# Side-chain replacements in a minibinder against a Bradyrhizobium cold-shock domain

Target, a cold-shock domain (CSD)-containing protein from Bradyrhizobium, or one domain of it: MQTGTVVSYSVEKGWGFIRPDNCDGMDLFVHISDLCDCTGADLVPGTRVSFDRRFNKRRSKYRAAEVRLIN

Starting minibinder, 74 residues: MSEREAIRRAIRILERAEKELDKKLDILLARRRAARAAGKKTKATAEIEREIDELINMIMELMYDIEELEEQLA

Here is the predicted structure of the unmutated complex.
Amino acid sequence: MQTGTVVSYSVEKGWGFIRPDNCDGMDLFVHISDLCDCTGADLVPGTRVSFDRRFNKRRSKYRAAEVRLIN
Amino acid sequence: MSEREAIRRAIRILERAEKELDKKLDILLARRRAARAAGKKTKATAEIEREIDELINMIMELMYDIEELEEQLA
Repeated sequence: MQTGTVVSYSVEKGWGFIRPDNCDGMDLFVHISDLCDCTGADLVPGTRVSFDRRFNKRRSKYRAAEVRLIN
Repeated sequence: MSEREAIRRAIRILERAEKELDKKLDILLARRRAARAAGKKTKATAEIEREIDELINMIMELMYDIEELEEQLA
């Protein structure tokens, strides 16, 4: 489990980006389908979240999964 | 067709493809909810989970493809 801050999220598109607290890489893609106990409307910029990282080999990038609001 | 027009058409094609993946994903999410409500734990449930993960990854890939094309228009 890691933590970070929502950078952006588009309710219309159903995805956005999260910046991990450790700042050791790129922002993480988050899709509405990976949200747990929250909705896309909750993901305003600056929102604090917890998540797991999932690796996508084809893009060599991580996405955020099991994303939950903190507090 | 100009290069910019070709890029815009490519973006629209990819956006349409992403929307079709969203439709498939909605169906799979509904099936997963129904299976969980029924207490099922089978190969079919594991297959649904795998398909969902694959669709999310495909949507992620399309998003990056679209961003790269949009950068060419900037």

The site on the target combined strand residues, including the aromatic Trp15, Phe17, Phe29 and His31, with a basic loop carrying Arg58 and Arg59. Asn56 and Arg63 also lay in the site, as did Lys13 and Ser33. The starting binder met this surface mainly through its second helix.

All structures and binding effects described here were predicted by computation, not measured. Each trial altered the best design so far, called the template, and was compared with it. Replaced residues always belong to the binder.

## The target's His31 region and basic loop

Trial 1 combined Leu29→Met in helix 1 with Tyr64→His in helix 2. Leu29 had grazed target Ser33, while Tyr64 lay against target Arg59 and Lys61. The variant ranked lower than the starting design. It could not be placed reliably on the target, and neither replacement could be singled out.

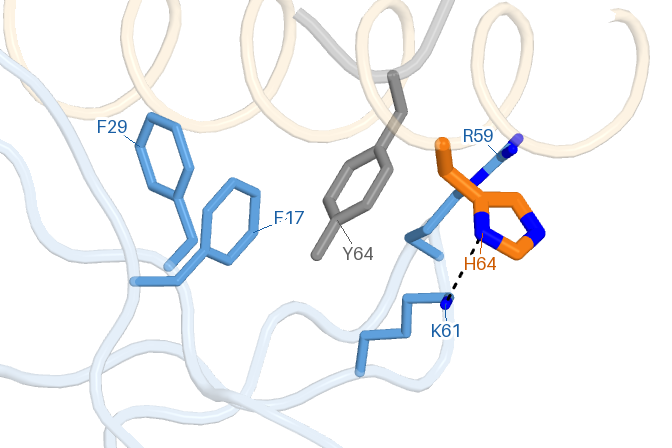
Tyr64→His near target Phe17, Phe29, Arg59 and Lys61, with the old side chain gray, the new one orange and target residues blue. Throughout, dashed lines are the polar contacts of just the one model drawn; the description keeps to bonds found in a majority of the models.

Trial 2 paired Ile59→Val with Glu61→Arg, both in helix 2. Ile59 had rested on target His31, and Glu61 had hydrogen-bonded to target Asn56, touched Arg59 and formed a salt bridge with Arg58. The predicted effect was negative. The binding mode was uncertain, but a positive charge facing the target's arginines was a plausible liability.

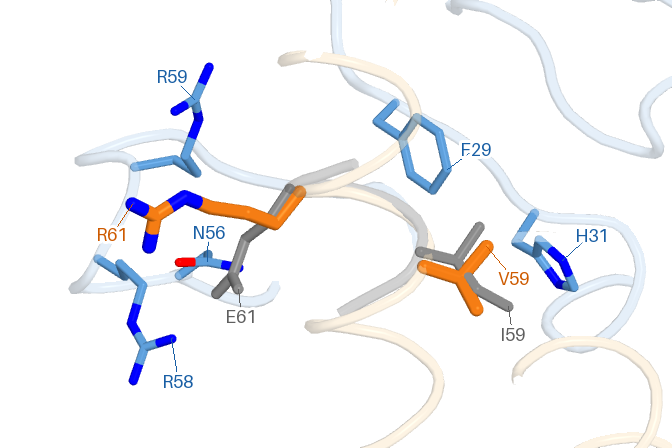
Glu61→Arg and Ile59→Val, laid onto the template's pose, with target His31, Asn56, Arg58 and Arg59.

In trial 3, Leu25→Thr changed a helix 1 residue at the fringe of target His31 and Ser33, and Glu61→Gln neutralized the partner of target Arg58. This was a poorer predicted binder, with no dependable pose. Glutamine cannot form a salt bridge, which may have mattered, although its effect was not isolated.

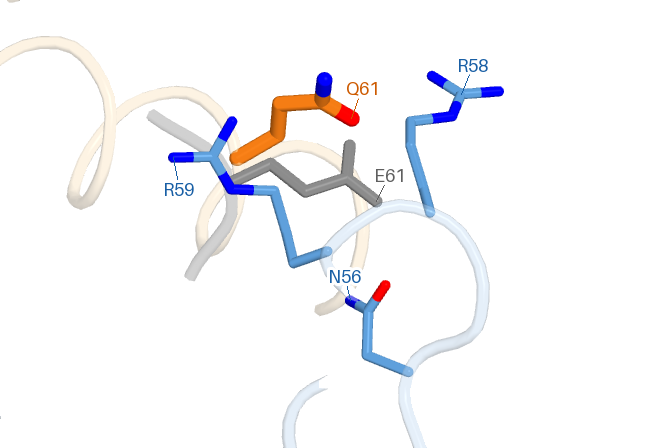
Glu61→Gln, superposed on the template's pose, beside target Asn56, Arg58 and Arg59.

Trial 4 introduced Ile56→Gln and Tyr64→Gln. Ile56, in helix 2, had nestled among target His31, Ser33 and Arg63, and Tyr64 had met target Arg59 and Lys61. The pair ranked lower. Its placement was unresolved, and the loss of nonpolar surface at either position could have contributed.

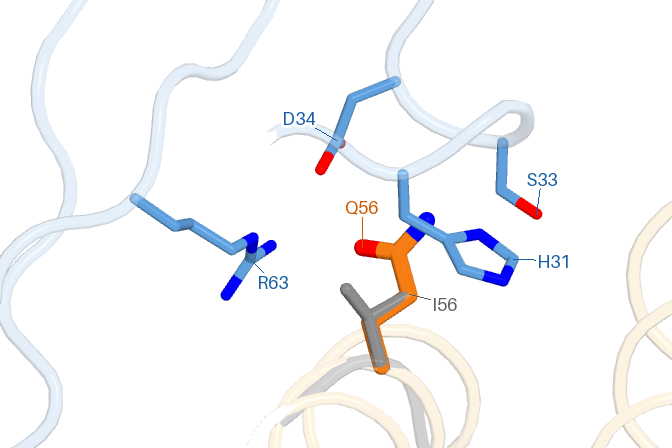
Ile56→Gln, overlaid on the template's pose, with target His31, Ser33, Asp34 and Arg63.

Trial 5 joined Asp22→Asn, at a helix 1 residue that brushed target His31, to Ile56→Lys, beside target His31, Ser33 and Arg63. The predicted effect was negative, and no trustworthy pose emerged. Lysine may have been unwelcome so near the target's Arg63.

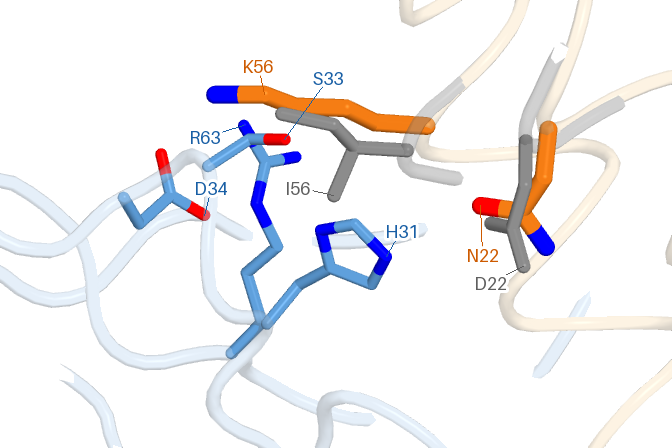
Ile56→Lys and Asp22→Asn, laid onto the template's pose, near target His31, Ser33 and Arg63.

Trial 6 tested Tyr64→His alone, changing the ring that lay against target Arg59 and Lys61. It ranked lower. No reliable contacts were available to explain this, but the replacement was evidently unfavorable by itself in the starting design.

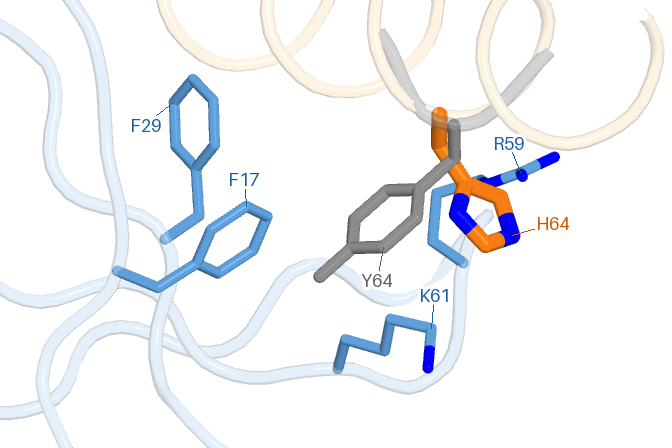
Tyr64→His, superposed on the template's pose, with target Phe17, Phe29, Arg59 and Lys61.

Trial 7 made Leu25→Phe, where the leucine had only glancing contact with target His31 and Ser33. The result was a poorer predicted binder. Its pose was uncertain, and such marginal original contacts offered no clear explanation.

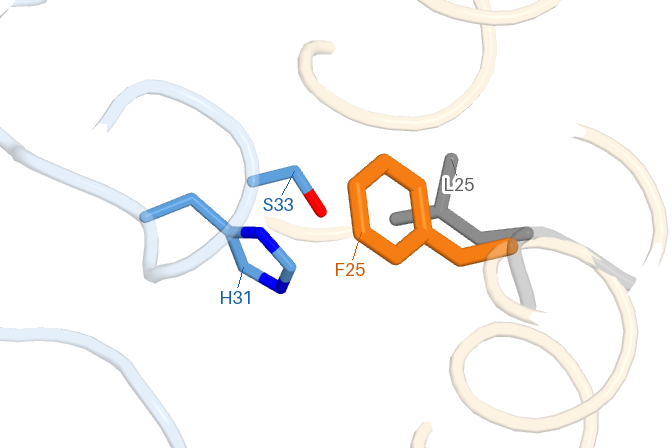
Leu25→Phe, overlaid on the template's pose, beside target His31 and Ser33.

In trial 8, Ile56→Glu placed an acid where isoleucine had touched target His31, Ser33 and Arg63. The variant ranked lower and lacked a well-defined pose, despite the prospect of pairing with that arginine. With the glutamine and lysine variants, this suggested that the position disfavored long polar side chains of any charge. The starting design remained the template.

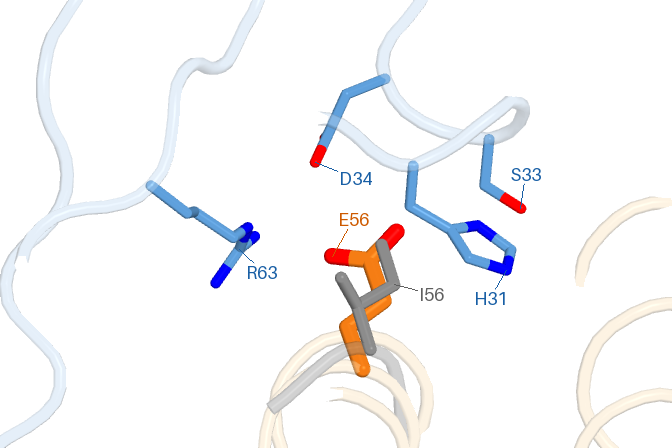
Ile56→Glu, laid onto the template's pose, with target His31, Ser33, Asp34 and Arg63.

## The target's aromatic patch and its border

Trial 9 made Met63→Ala in helix 2, where methionine had lain across target Trp15, Phe17 and Phe29. The predicted effect was strongly positive, and the variant became the template. Alanine still touched target Trp15 and Phe29, while binder Tyr64 now reached Phe17. Binder Glu15 gained a salt bridge to target Lys13, and binder Asn57 settled against target Asn56, although binder Met60 and Glu61 lost their contacts with that residue and binder Ile56 left target Ser33. A small side chain probably let the helix seat better on the aromatic rings.

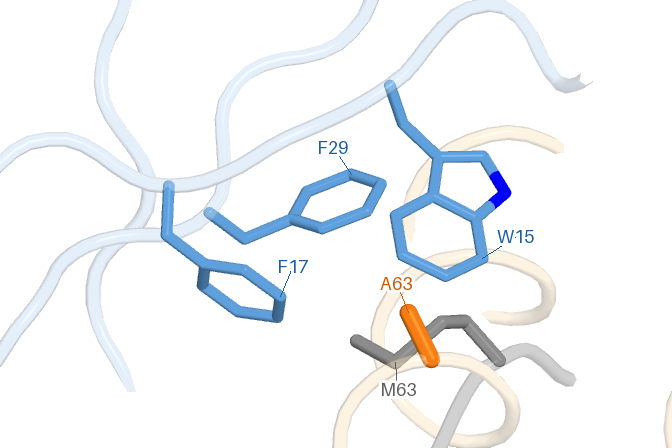
Met63→Ala facing target Trp15, Phe17 and Phe29.

Trial 10 tested Asp22→Tyr at a residue lightly touching target Lys13 and His31. It ranked far lower, and the binder could no longer be positioned with confidence. Added bulk or the loss of an acid near the target's lysine may have been responsible, though the old contacts did not explain so large an effect.

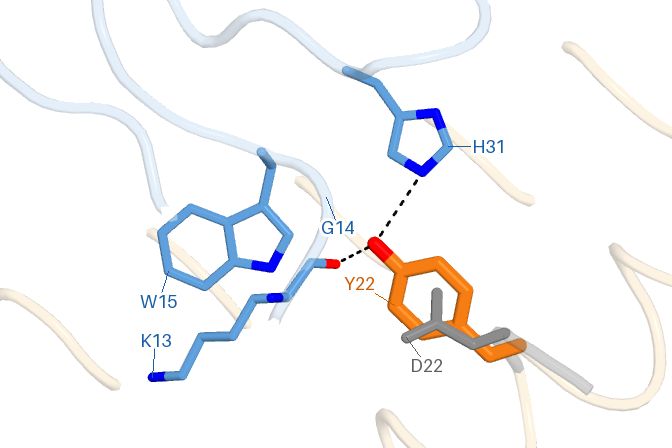
Asp22→Tyr near target Lys13, Gly14, Trp15 and His31.

Trial 11 combined Ile56→Val, next to target His31 and Arg63, with Ala63→Met, over target Trp15 and Phe29. This was a much poorer predicted binder, without a credible pose. Restoring methionine reversed the change made in trial 9 and was the likelier cause, leaving the valine's effect unknown.

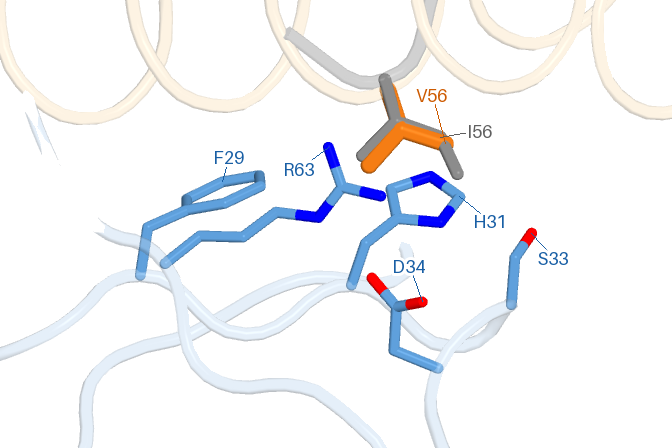
Ile56→Val, superposed on the template's pose, with target Phe29, His31, Ser33 and Arg63.

Trial 12 paired Glu54→Arg with Ala63→Ile. Glu54, in helix 2, had formed a salt bridge with target Arg58, and Ala63 had touched target Trp15 and Phe29. The predicted effect was strongly negative. Isoleucine kept both aromatic contacts, but the new arginine found no lasting partner and the binder shifted. Binder Glu15 lost target Lys13, binder Asn57 lost its packing against target Asn56, and binder Tyr64 lost a hydrogen bond to the backbone of target Asp27. Charge reversal and added bulk could each have contributed.

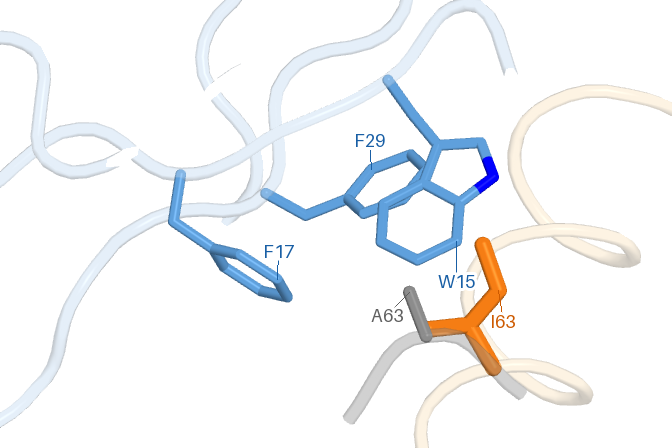
Ala63→Ile against target Trp15, Phe17 and Phe29.

## The charged rim

In trial 13, Glu15→Leu replaced the helix 1 acid paired with target Lys13. The ranking was essentially unchanged, and the template was retained. Leucine lay against that lysine, and binder Ile59 gained contact with target Phe29. The salt bridge appeared dispensable, perhaps because nonpolar contact compensated.

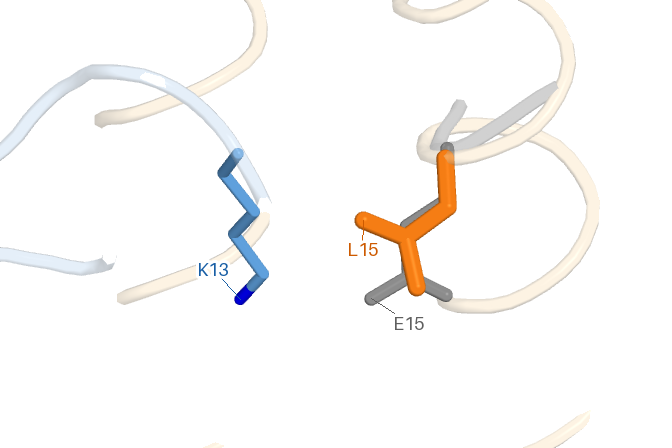
Glu15→Leu beside target Lys13.

Trial 14 made Glu54→Met, again changing a salt-bridge partner of target Arg58. The variant ranked lower. Methionine made no persistent contact with the target, so here the ion pair seemed to have been lost with nothing in return.

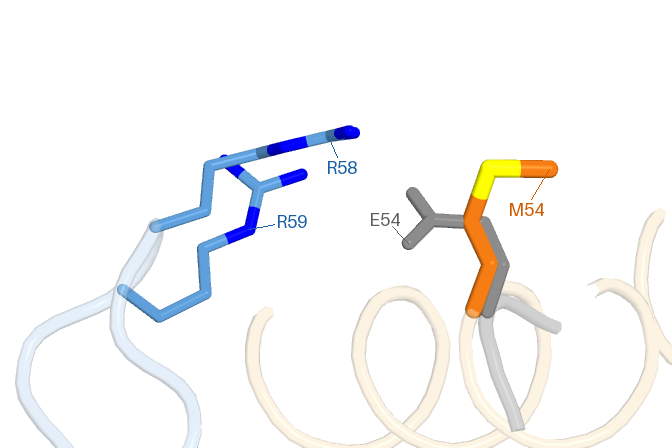
Glu54→Met near target Arg58 and Arg59.

## The binding face of helix 2

Trial 15 combined Met60→Asp with Tyr64→His. Met60 had touched target Phe29 and Lys61. Tyr64 had lain against target Phe17, Phe29 and Lys61 and hydrogen-bonded to the backbone of Asp27 and Phe29. The variant was a better predicted binder and became the template.

Asp60 kept contact with target Phe29, hydrogen-bonded to Asn56 and formed a salt bridge with Arg59. His64 touched target Phe17 and hydrogen-bonded to the same arginine. Binder Leu29 also reached target Ser33, and binder Asn57 gained a backbone hydrogen bond with target Asn56 and contact with Arg58. The two new residues plausibly worked together around the target's Arg59. Histidine had been unfavorable in trial 6, so its value may have depended on Asp60 or Ala63, or aspartate may have supplied the whole gain.

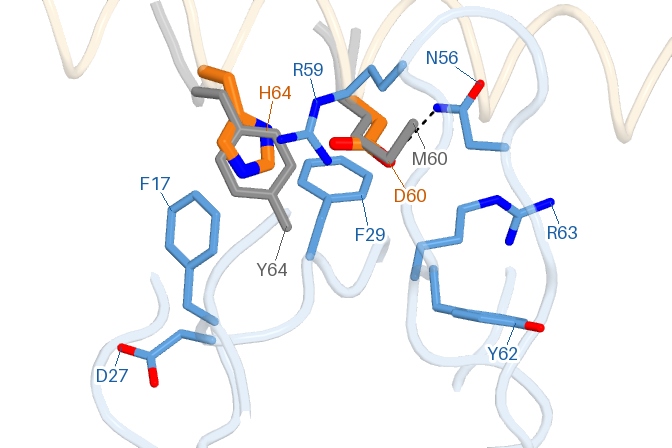
Tyr64→His and Met60→Asp with target Phe17, Asp27, Phe29, Asn56 and Arg59.

Trial 16 made Arg32→Tyr, at a helix 1 residue skimming target Ser33, and Asp60→His, at the residue engaging target Phe29, Asn56 and Arg59. The design ranked far lower, with its placement unresolved. Histidine could not reproduce the aspartate's salt bridge, a likely factor, though the tyrosine could not be excluded.

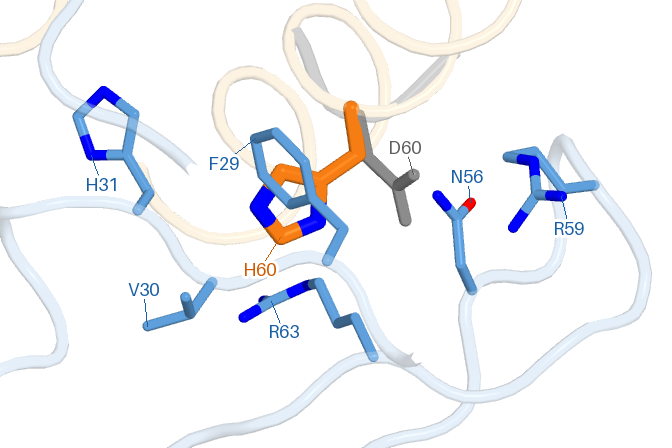
Asp60→His, overlaid on the template's pose, with target Phe29, His31, Asn56 and Arg59.

Trial 17 introduced Glu54→Val and Glu61→Gln. Both glutamates had formed salt bridges with target Arg58, and Glu61 also lay against target Arg59. The predicted effect was strongly negative, and no reliable pose was found. Removing both acids probably left the basic loop poorly complemented.

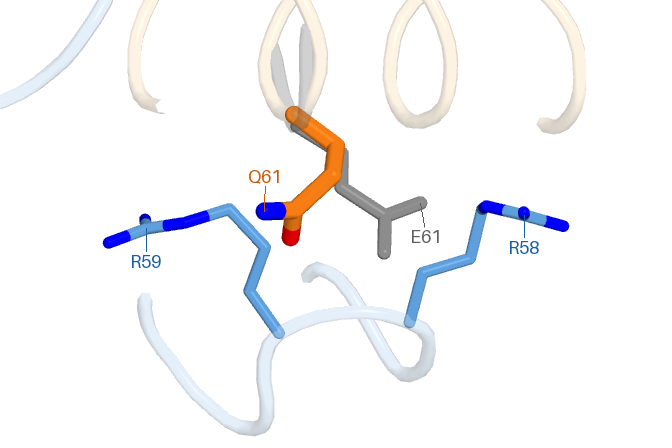
Glu61→Gln, laid onto the template's pose, beside target Arg58 and Arg59.

Trial 18 shortened two side chains through Ile56→Val and Ile59→Val. In this template, Ile56 touched target Arg63, and Ile59 touched target Phe29 and His31. The variant ranked higher and was carried forward. Val56 met target His31 as well as Arg63, while Val59 kept only Phe29. Binder Glu18 gained a hydrogen bond to target Trp15, and binder Arg32 gained one to the backbone of target Ser33, although binder Glu70 lost a salt bridge to target Lys13.

Smaller nonpolar residues may have allowed helix 1 to engage more closely. Neither valine was tested alone, and their lower-ranking appearances in trials 2 and 11 had involved other replacements and other templates.

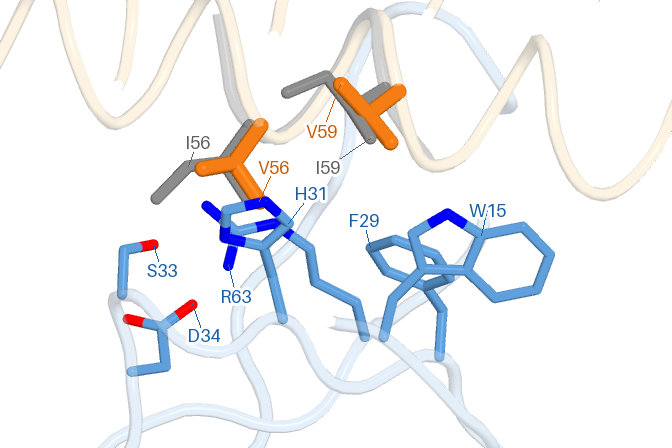
Ile56→Val and Ile59→Val with target Trp15, Phe29, His31, Ser33 and Arg63.

Trial 19 tested Glu61→Asp, shortening an acid that lay along target Arg58 and Arg59 and paired with the former. It was a poorer predicted binder. Aspartate retained the salt bridge and the contact with target Arg59 but no longer lay along Arg58, suggesting that length mattered as well as charge.

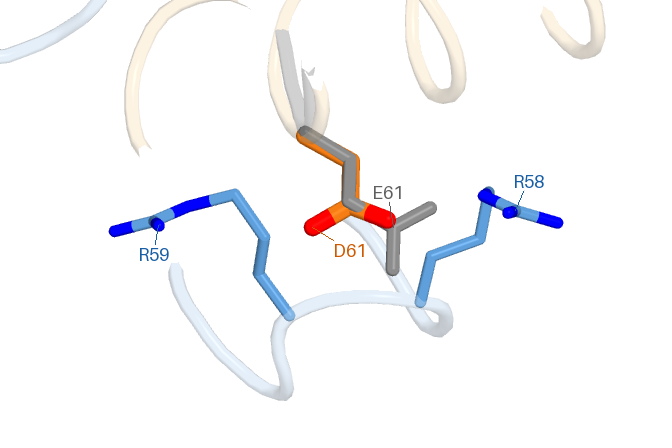
Glu61→Asp beside target Arg58 and Arg59.

## The interface as a whole

The best design came from trial 18 and carried Ile56→Val, Ile59→Val, Met60→Asp, Met63→Ala and Tyr64→His. It ranked far higher than the starting design, and its interface was predicted with confidence.

Final minibinder: MSEREAIRRAIRILERAEKELDKKLDILLARRRAARAAGKKTKATAEIEREIDELVNMVDELAHDIEELEEQLA

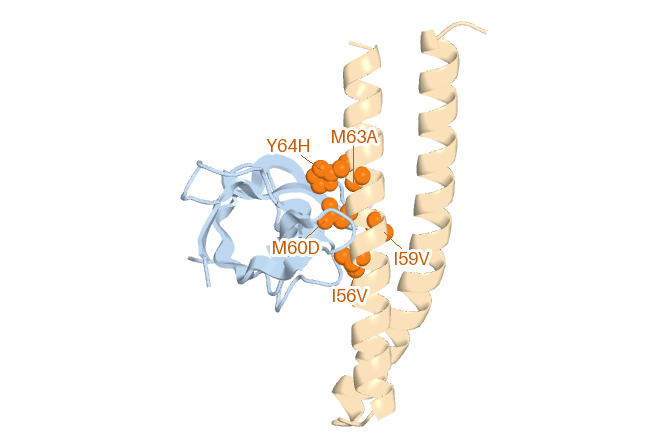
The final complex, with the target pale blue, the binder pale orange and side chains that differ from the start shown as orange spheres.

The predictions favored small nonpolar side chains where helix 2 crossed the target's aromatic strands. The clearest case was alanine at binder position 63, over target Trp15 and Phe29. Valines at binder positions 56 and 59, facing target His31 and Phe29 respectively, were favored as a pair.

Toward the basic loop, the predictions favored acids: glutamates at binder positions 54 and 61 for target Arg58, and aspartate at position 60 for target Arg59 and Asn56. Histidine at binder position 64, between target Phe17 and Arg59, was supported only alongside Asp60 and Ala63. Binder Asp53 and Asn57 also engaged target Arg63 in the final model, but neither was varied.

The changes to avoid, on these predictions, were larger residues at binder position 63, long polar ones at 56, loss or reversal of the charges facing the loop, and shortening of Glu61. Aromatic replacements at binder positions 22 and 25 were also disfavored, even though the original residues had made little contact with the target.